# Fitting a helical minibinder to a bacterial single-stranded DNA-binding protein

How do you cover a greasy patch of protein when charged groups and exposed backbone lie all around it? Hydrophobic side chains gain from being buried, but polar groups that lose their water need new partners. That is the problem posed by this site, built largely from strands, on a bacterial single-stranded DNA-binding protein.

Here is the target: MSRIIIRKAIAQQRSVKGKNGTTYNFNEQNAALEKDGEDFPHPFRVRLADGQAPYPAGDYAVAPASFEIGQFGDLVIGRRLQLVPIMPAANPAAPK

And here is our starting binder, 73 residues in three helices: GEYRFFRRFREQGGVSPALAELILAGLKEARAEFRANLDRYPEFMQRNLARHFEEEIAGLERFIREERARRAQ

Predicted starting complex, target first:
């Protein structure tokens, strides 16, 4: 199974220049894409919404909320992926 | 060709089968939620959504298959 792995709950600000010369700032987290049976994870940056706290360390899947429904029933692919946690691998015996 | 959703991810580390599989799984979950709540949508939206989900899922499955074949060479 493929998954997104966050190793540190740390965001980094990135700046890009818009079409009209305006500088836009947004936050990203470093992550990795991992598939069972592969030797090396693939680097991936996760874009955060304005004011969103960084994701905690853990394993993640792509949330269904990443896909939005438009006014005419069209499927609107969002500006960024939203993540939902998978069971943490570091705590298999955690109390419930 | 390039799957349109992936244009937004070119700057984030590129497009890979691993990313595509994650997005495909998320799309299938979204389709299941839509199907479970079908009565909440007008009929025209029901038909449009059903078509769009199948088109996007099929397109993504095609991308994954072709990309894996390309990388196996």
């Amino acid at each position: 199974m493929s998954r997104i792995i966050i190793r540190k709950a740390i965001a980094q600000q990135r700046s890009v220049k818009g079409k009209n010369g305006t500088t836009y700032n947004f936050n990203e987290q470093n992550a990795a894409l991992e598939k069972d049976g592969e030797d090396f994870p693939h680097p991936f940056r996760v874009r955060l919404a304005d004011g969103q706290a960084p994701y905690p360390a853990g394993d993640y899947a792509v949330a269904p909320a990443s896909f939005e429904i438009g006014q005419f029933g069209d499927l609107v692919i969002g500006r960024r992926l939203q993540l939902v946690p998978i069971m943490p691998a570091a705590n298999p015996a955690a109390p419930k | 060709g390039e799957y349109r959703f992936f244009r937004r991810f070119r700057e984030q580390g590129g497009v890979s089968p691993a990313l595509a599989e994650l997005i495909l799984a998320g799309l299938k979950e979204a389709r299941a939620e839509f199907r479970a709540n079908l009565d909440r949508y007008p009929e025209f939206m029901q038909r449009n959504l059903a078509r769009h989900f199948e088109e996007e899922i099929a397109g993504l499955e095609r991308f994954i298959r072709e990309e894996r074949a390309r990388r196996a060479q």

Each round edits the incumbent, the best design so far, and is compared with it. All structures, and all verdicts on whether binding rises, falls or holds steady, are computed rather than measured.

## Round 1: H52S

We begin in helix 3 with H52S, which is predicted to be beneficial. The histidine rests against target D74, whereas the serine touches target L75 and hydrogen-bonds to its backbone. A short hydroxyl side chain plausibly suits this stretch of strand better than a bulky ring. Farther away, binder Q12 gains contacts with target R45 and R47. The serine design becomes the incumbent.

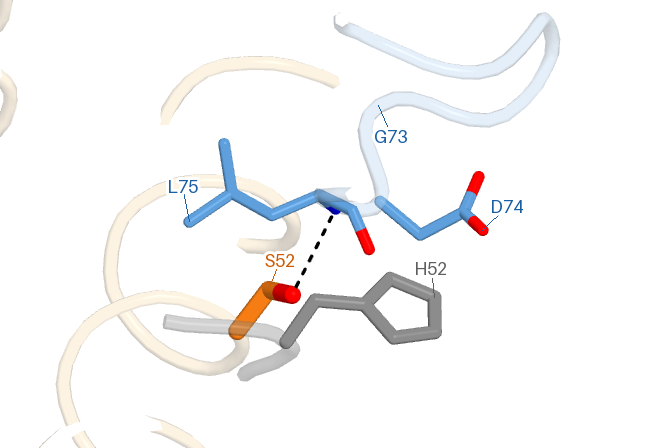
H52S beside target G73, D74 and L75, with the old side chain gray, the new one orange and target residues blue. These views use one predicted model apiece and draw its polar contacts as dashes; the discussion ignores those that don't recur across predictions.

## Round 2: A18D/E29V/A30L

In helix 2, A18D/E29V/A30L is predicted to diminish binding. The local chemistry looks attractive: binder D18 forms a hydrogen bond to target S2 and a salt bridge to target K35. The new valine and leucine meet target P64, and the leucine also reaches target F67, although binder E33 loses the proline. These contacts don't explain the decline. The incumbent stays.

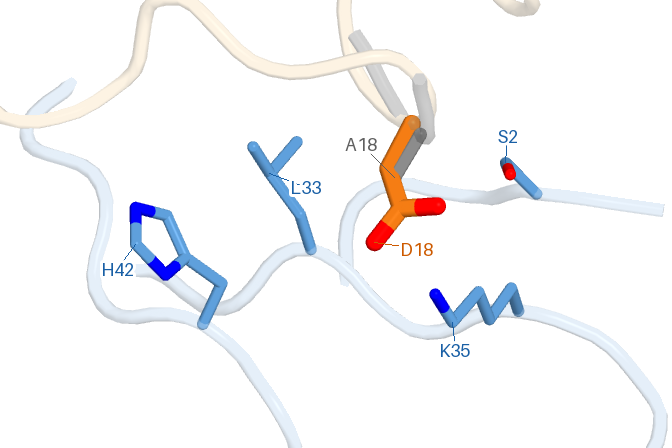
A18D among target S2, L33, K35 and H42.

## Round 3: G13Y

G13Y, in helix 1, is predicted to be strongly deleterious. The glycine only grazes target P43 and F44, and the tyrosine variant cannot be placed reliably, so we have no new contacts to read. Perhaps the ring has no room, or the end of this helix needs glycine's backbone freedom. We keep the glycine.

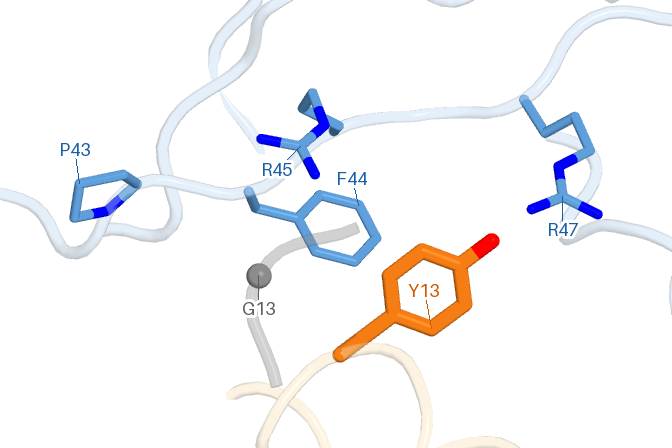
G13Y with target P43, F44, R45 and R47.

## Round 4: A18L/L19F/E33Q

Back in helix 2, A18L/L19F/E33Q is predicted to boost binding. Where alanine hardly reached the surface, binder L18 lies across target S2, L33, E34 and K35. Binder F19 retains target L33 and F44 and extends to L81, while binder Q33 stays against target P64. Fuller hydrophobic coverage is a reasonable explanation, though we cannot credit one edit. All three carry forward.

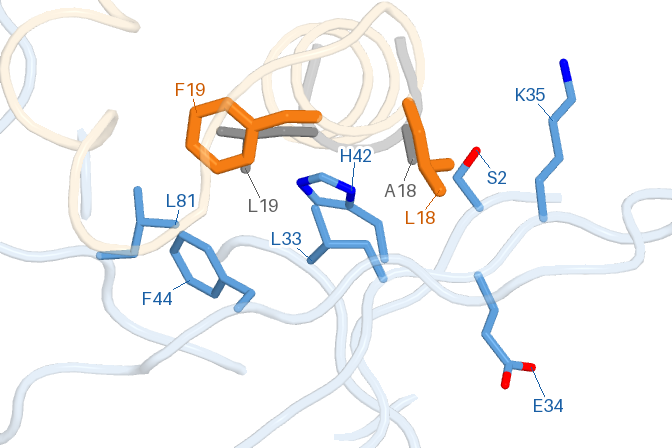
A18L/L19F with target S2, L33, K35, F44 and L81.

## Round 5: F9E

The prediction for F9E is deleterious. From helix 1, the phenylalanine leans on target I77, R80 and L81; the glutamate finds no lasting partner. Binder E11 and Q12 also lose their hydrogen bonds to target R45. A carboxylate is probably a poor substitute for a ring beside these aliphatic side chains, even with an arginine nearby. F9 remains.

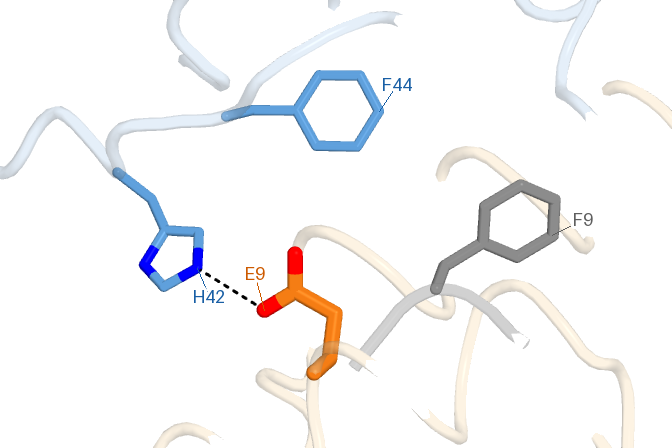
F9E near target H42 and F44, with the old binder superimposed on the new pose.

## Round 6: V15D

V15D, in the loop after helix 1, is predicted to be beneficial. The valine merely brushes target H42, and the aspartate has no persistent contact, so the effect seems indirect. Helix 1 trades partners: binder R4 gains a salt bridge to target D74 and contact with V76, binder F5 reaches target L75, and binder F9 leaves target R80 and L81. This is our new incumbent.

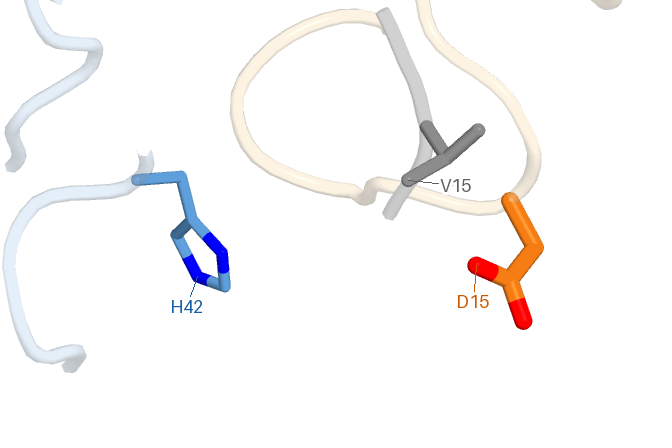
V15D and target H42.

## Round 7: R8V/S52T/E56K

With R8V/S52T/E56K, binding is predicted to diminish sharply. Binder R8 hydrogen-bonds to the backbone of target I77, which a valine side chain cannot do. In this incumbent, binder S52 bonds to the backbone of target G73; threonine keeps only the contact with target L75. Position 56 skims that leucine either way. The lost hydrogen bonds may outweigh any relief from removing a positive charge near target R79. We keep none of these edits.

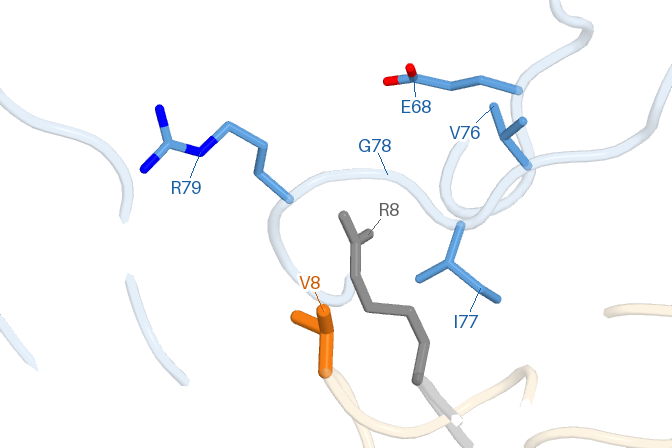
R8V alongside target V76, I77, G78 and R79.

## Round 8: R4W/L22M/F53Y

R4W/L22M/F53Y changes every helix and is predicted to be highly deleterious. The tryptophan gives up the salt bridge to target D74. The methionine leaves target S2 and R3 for F44 and V62, while the tyrosine still sits against target L75. Binder R8 also loses its bond to the backbone of target I77. Any of these changes could contribute, and the incumbent stands.

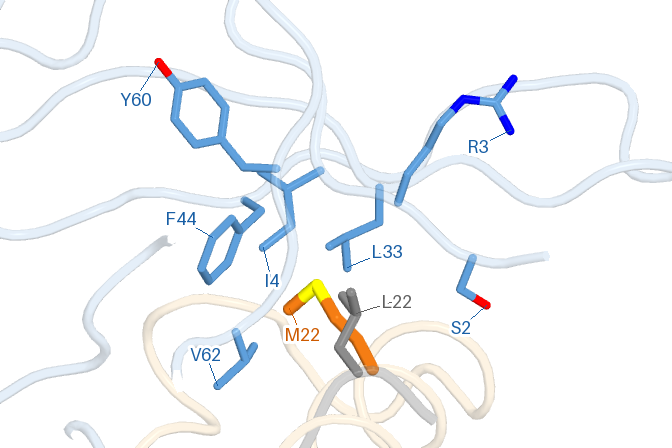
L22M among target S2, R3, I4, L33, F44 and V62.

## Round 9: F5W/L22V/I23Y

Next comes F5W/L22V/I23Y, predicted to diminish binding greatly. Binder F5 spans target F67, L75, V76 and I77, but tryptophan retains only I77. Binder I23 nestles among target V62, F67 and I77, but tyrosine retains only F67. The valine preserves the partners of binder L22 and adds target V62. I suspect the larger aromatics fit poorly, although neither is tested alone. We discard the set.

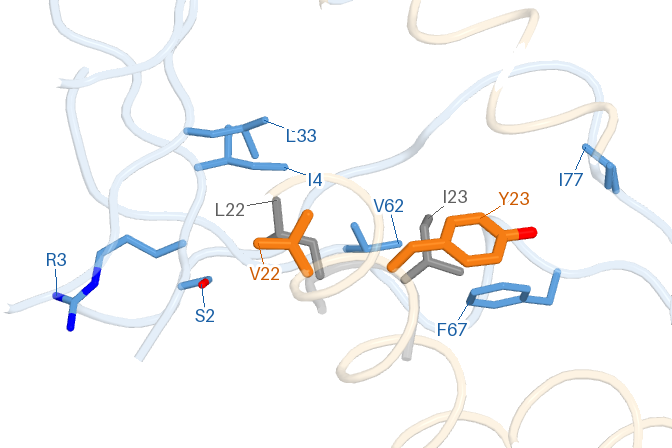
L22V/I23Y with target I4, L33, V62, F67 and I77.

## Round 10: F6M/S16D/E56N

F6M/S16D/E56N brings a predicted boost in binding. In the loop, binder S16 scarcely meets target L33, whereas D16 rests against target H42 and hydrogen-bonds to it. Position 6 has no stable target contact before or after, and position 56 remains marginal. Binder G1 also gains a backbone hydrogen bond to target D74. Pairing a carboxylate with histidine is an appealing explanation, but the edits arrive together, and together they enter the incumbent.

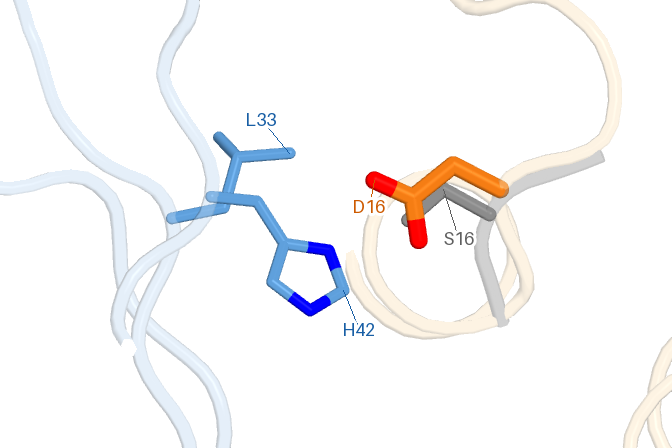
S16D beside target L33 and H42.

## Round 11: F9M/I23N/L49A

F9M/I23N/L49A is predicted to be severely deleterious. Position 9 only brushes target I77 with either side chain. Binder N23 loses target V62 and puts a polar amide against target F67. In helix 3, binder A49 keeps target I69 but loses L75, while gaining a backbone hydrogen bond with target G73. Thinner hydrophobic coverage is the likely cost. The incumbent is unchanged.

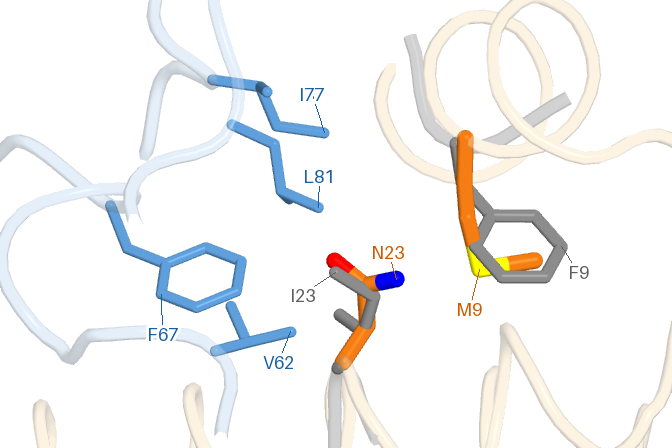
I23N and F9M with target V62, F67, I77 and L81.

## Round 12: R8M/E21K/L49F

For R8M/E21K/L49F, the prediction is greatly diminished binding. Binder E21 hydrogen-bonds to target S2 and pairs with target K35. Lysine gives up both and faces K35 with a like charge, although it finds a salt bridge to target E38. Meanwhile, the methionine forfeits the bond to the backbone of target I77, and the phenylalanine loses target L75. Each edit has a plausible cost, and none is retained.

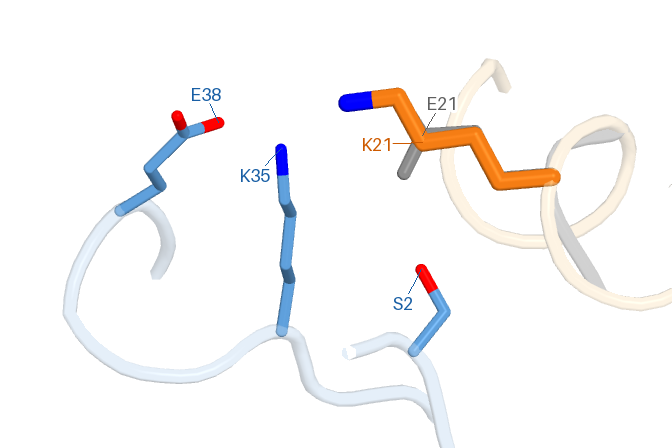
E21K with target S2, K35 and E38.

## Round 13: Q12H/G26A/R31Q

Q12H/G26A/R31Q is predicted to be neutral. The histidine preserves a hydrogen bond to the backbone of target G78, adds one to R79, and lies along target R79, R80 and L81. The alanine settles against target V62 and F67, while position 31 stays disengaged. Losses may offset these gains: binder F19 and L22 leave target L33, and binder E21 loses its bond to target S2. We stay with the incumbent.

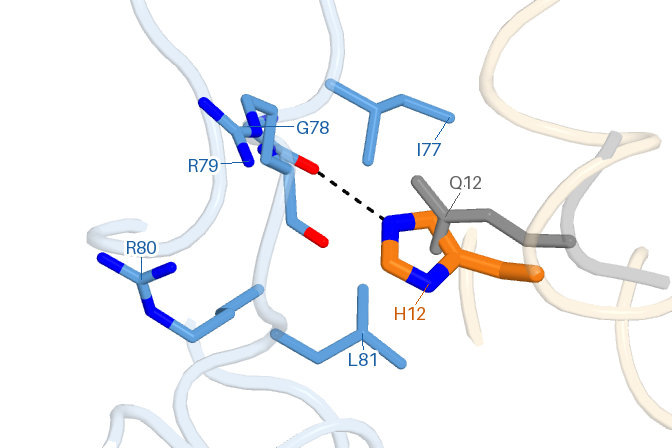
Q12H along target I77 through L81.

## Round 14: Q12H

On its own, Q12H is also predicted to be neutral. Again the histidine bonds to the backbone of target G78 and covers target R79, R80 and L81, while binder G1 loses its bond to target D74 and binder F5 leaves target L75. Extra contact with this loop apparently brings no net advantage, so the glutamine stays.

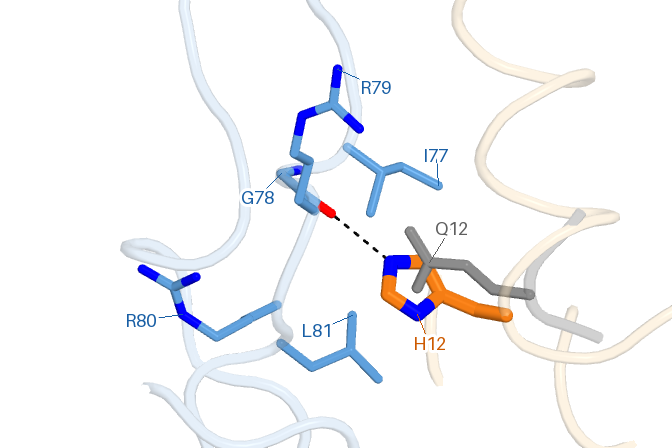
Q12H with target G78, R79, R80 and L81.

## Round 15: F5I/R8F/L18V

F5I/R8F/L18V is predicted to diminish binding. The isoleucine keeps all the target partners of binder F5. Binder F8 touches target I77 and L81 but cannot make arginine's hydrogen bond, and binder V18 no longer reaches target E34. Binder G1 and Q12 lose hydrogen bonds too, so looser polar anchoring around helix 1 may be responsible. The incumbent holds.

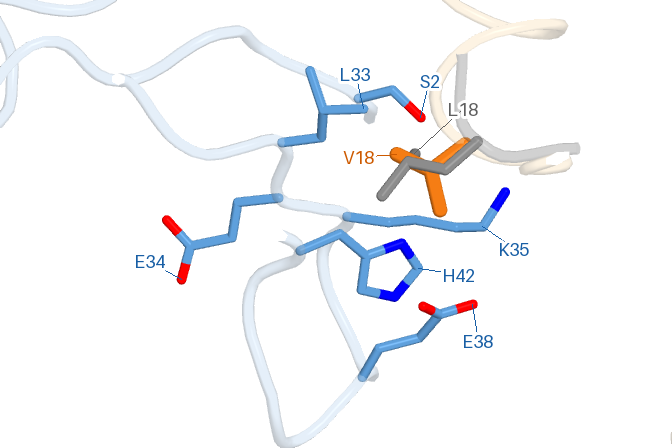
L18V near target L33, E34, K35 and H42.

## Round 16: R4W/L18V/F19Y

The predicted effect of R4W/L18V/F19Y is neutral. The tryptophan loses the salt bridge to target D74, the valine loses target E34, and the tyrosine keeps target L33, F44 and L81. New hydrogen bonds from binder R8 and Q12 to the target backbone may compensate. Tolerance here suggests that R4W and L18V do not by themselves explain rounds 8 and 15. We retain the incumbent.

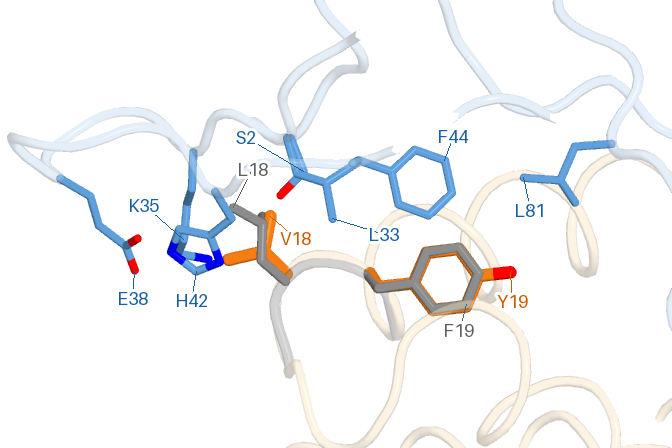
L18V/F19Y among target L33, K35, H42, F44 and L81.

## Round 17: L49I

L49I, in helix 3, is predicted to leave binding about the same. Both isomers touch target I69, with isoleucine exchanging target L75 for G73. Losing this L75 contact is therefore unlikely to be the whole story in rounds 11 and 12; an aliphatic side chain of similar size seems sufficient. The leucine stays.

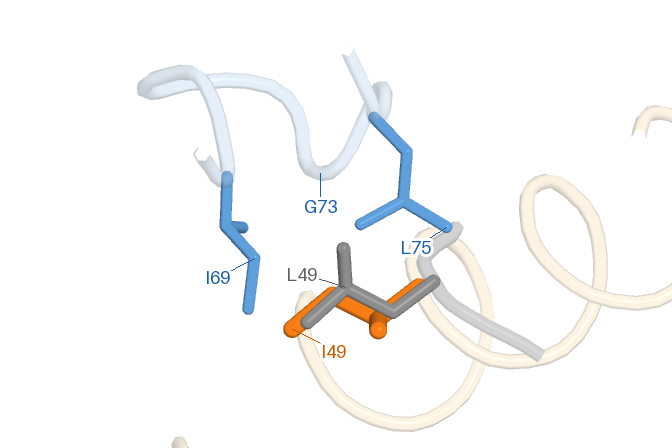
L49I beside target I69, G73 and L75.

## The design with F6M/V15D/S16D/A18L/L19F/E33Q/H52S/E56N

The best design overall is the incumbent from round 10, which also carries the edits of rounds 1, 4 and 6. It is predicted to bind far better than the start, and its interface is modelled with confidence.

Its sequence is: GEYRFMRRFREQGGDDPLFAELILAGLKEARAQFRANLDRYPEFMQRNLARSFEENIAGLERFIREERARRAQ

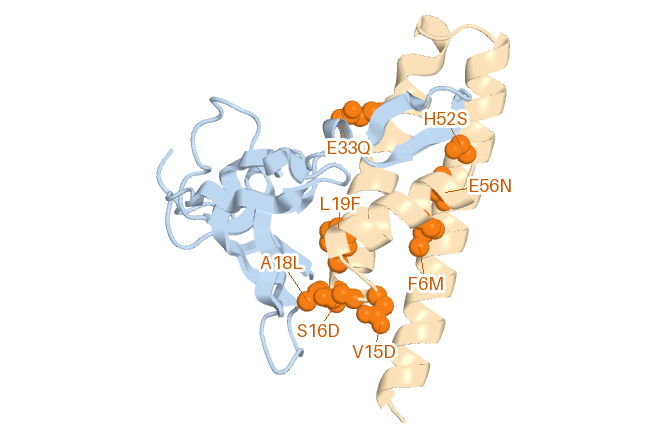
The whole final complex, with the target pale blue, the binder pale orange and side chains that differ from the start as orange spheres.

So what does this target want? The predictions favor closely fitted hydrophobic side chains from all three helices. Binder L18, F19 and L22 cover the region around target L33. Binder F5, I23 and L27 gather around target F67, and binder L49 and F53 cover target L75. Isoleucine is tolerated at binder position 49, as are valine at 18 and tyrosine at 19 in one combination.

Around that core, the predictions favor well-matched polar groups: a small serine at binder position 52 and an arginine at 8 for the target backbone, glutamine or histidine at 12, glutamate at 21 for target K35, and aspartate at 16 for target H42. Aspartate at binder position 15 seems to help indirectly.

As for what to avoid in the binder, single edits argue against tyrosine at 13 and glutamate at 9. More tentatively, because the edits come in groups, the predictions disfavor a larger ring at 5, a polar or bulky aromatic residue at 23, a large size change at 49, a positive charge at 21, and a side chain at 8 that cannot hydrogen-bond to the target backbone.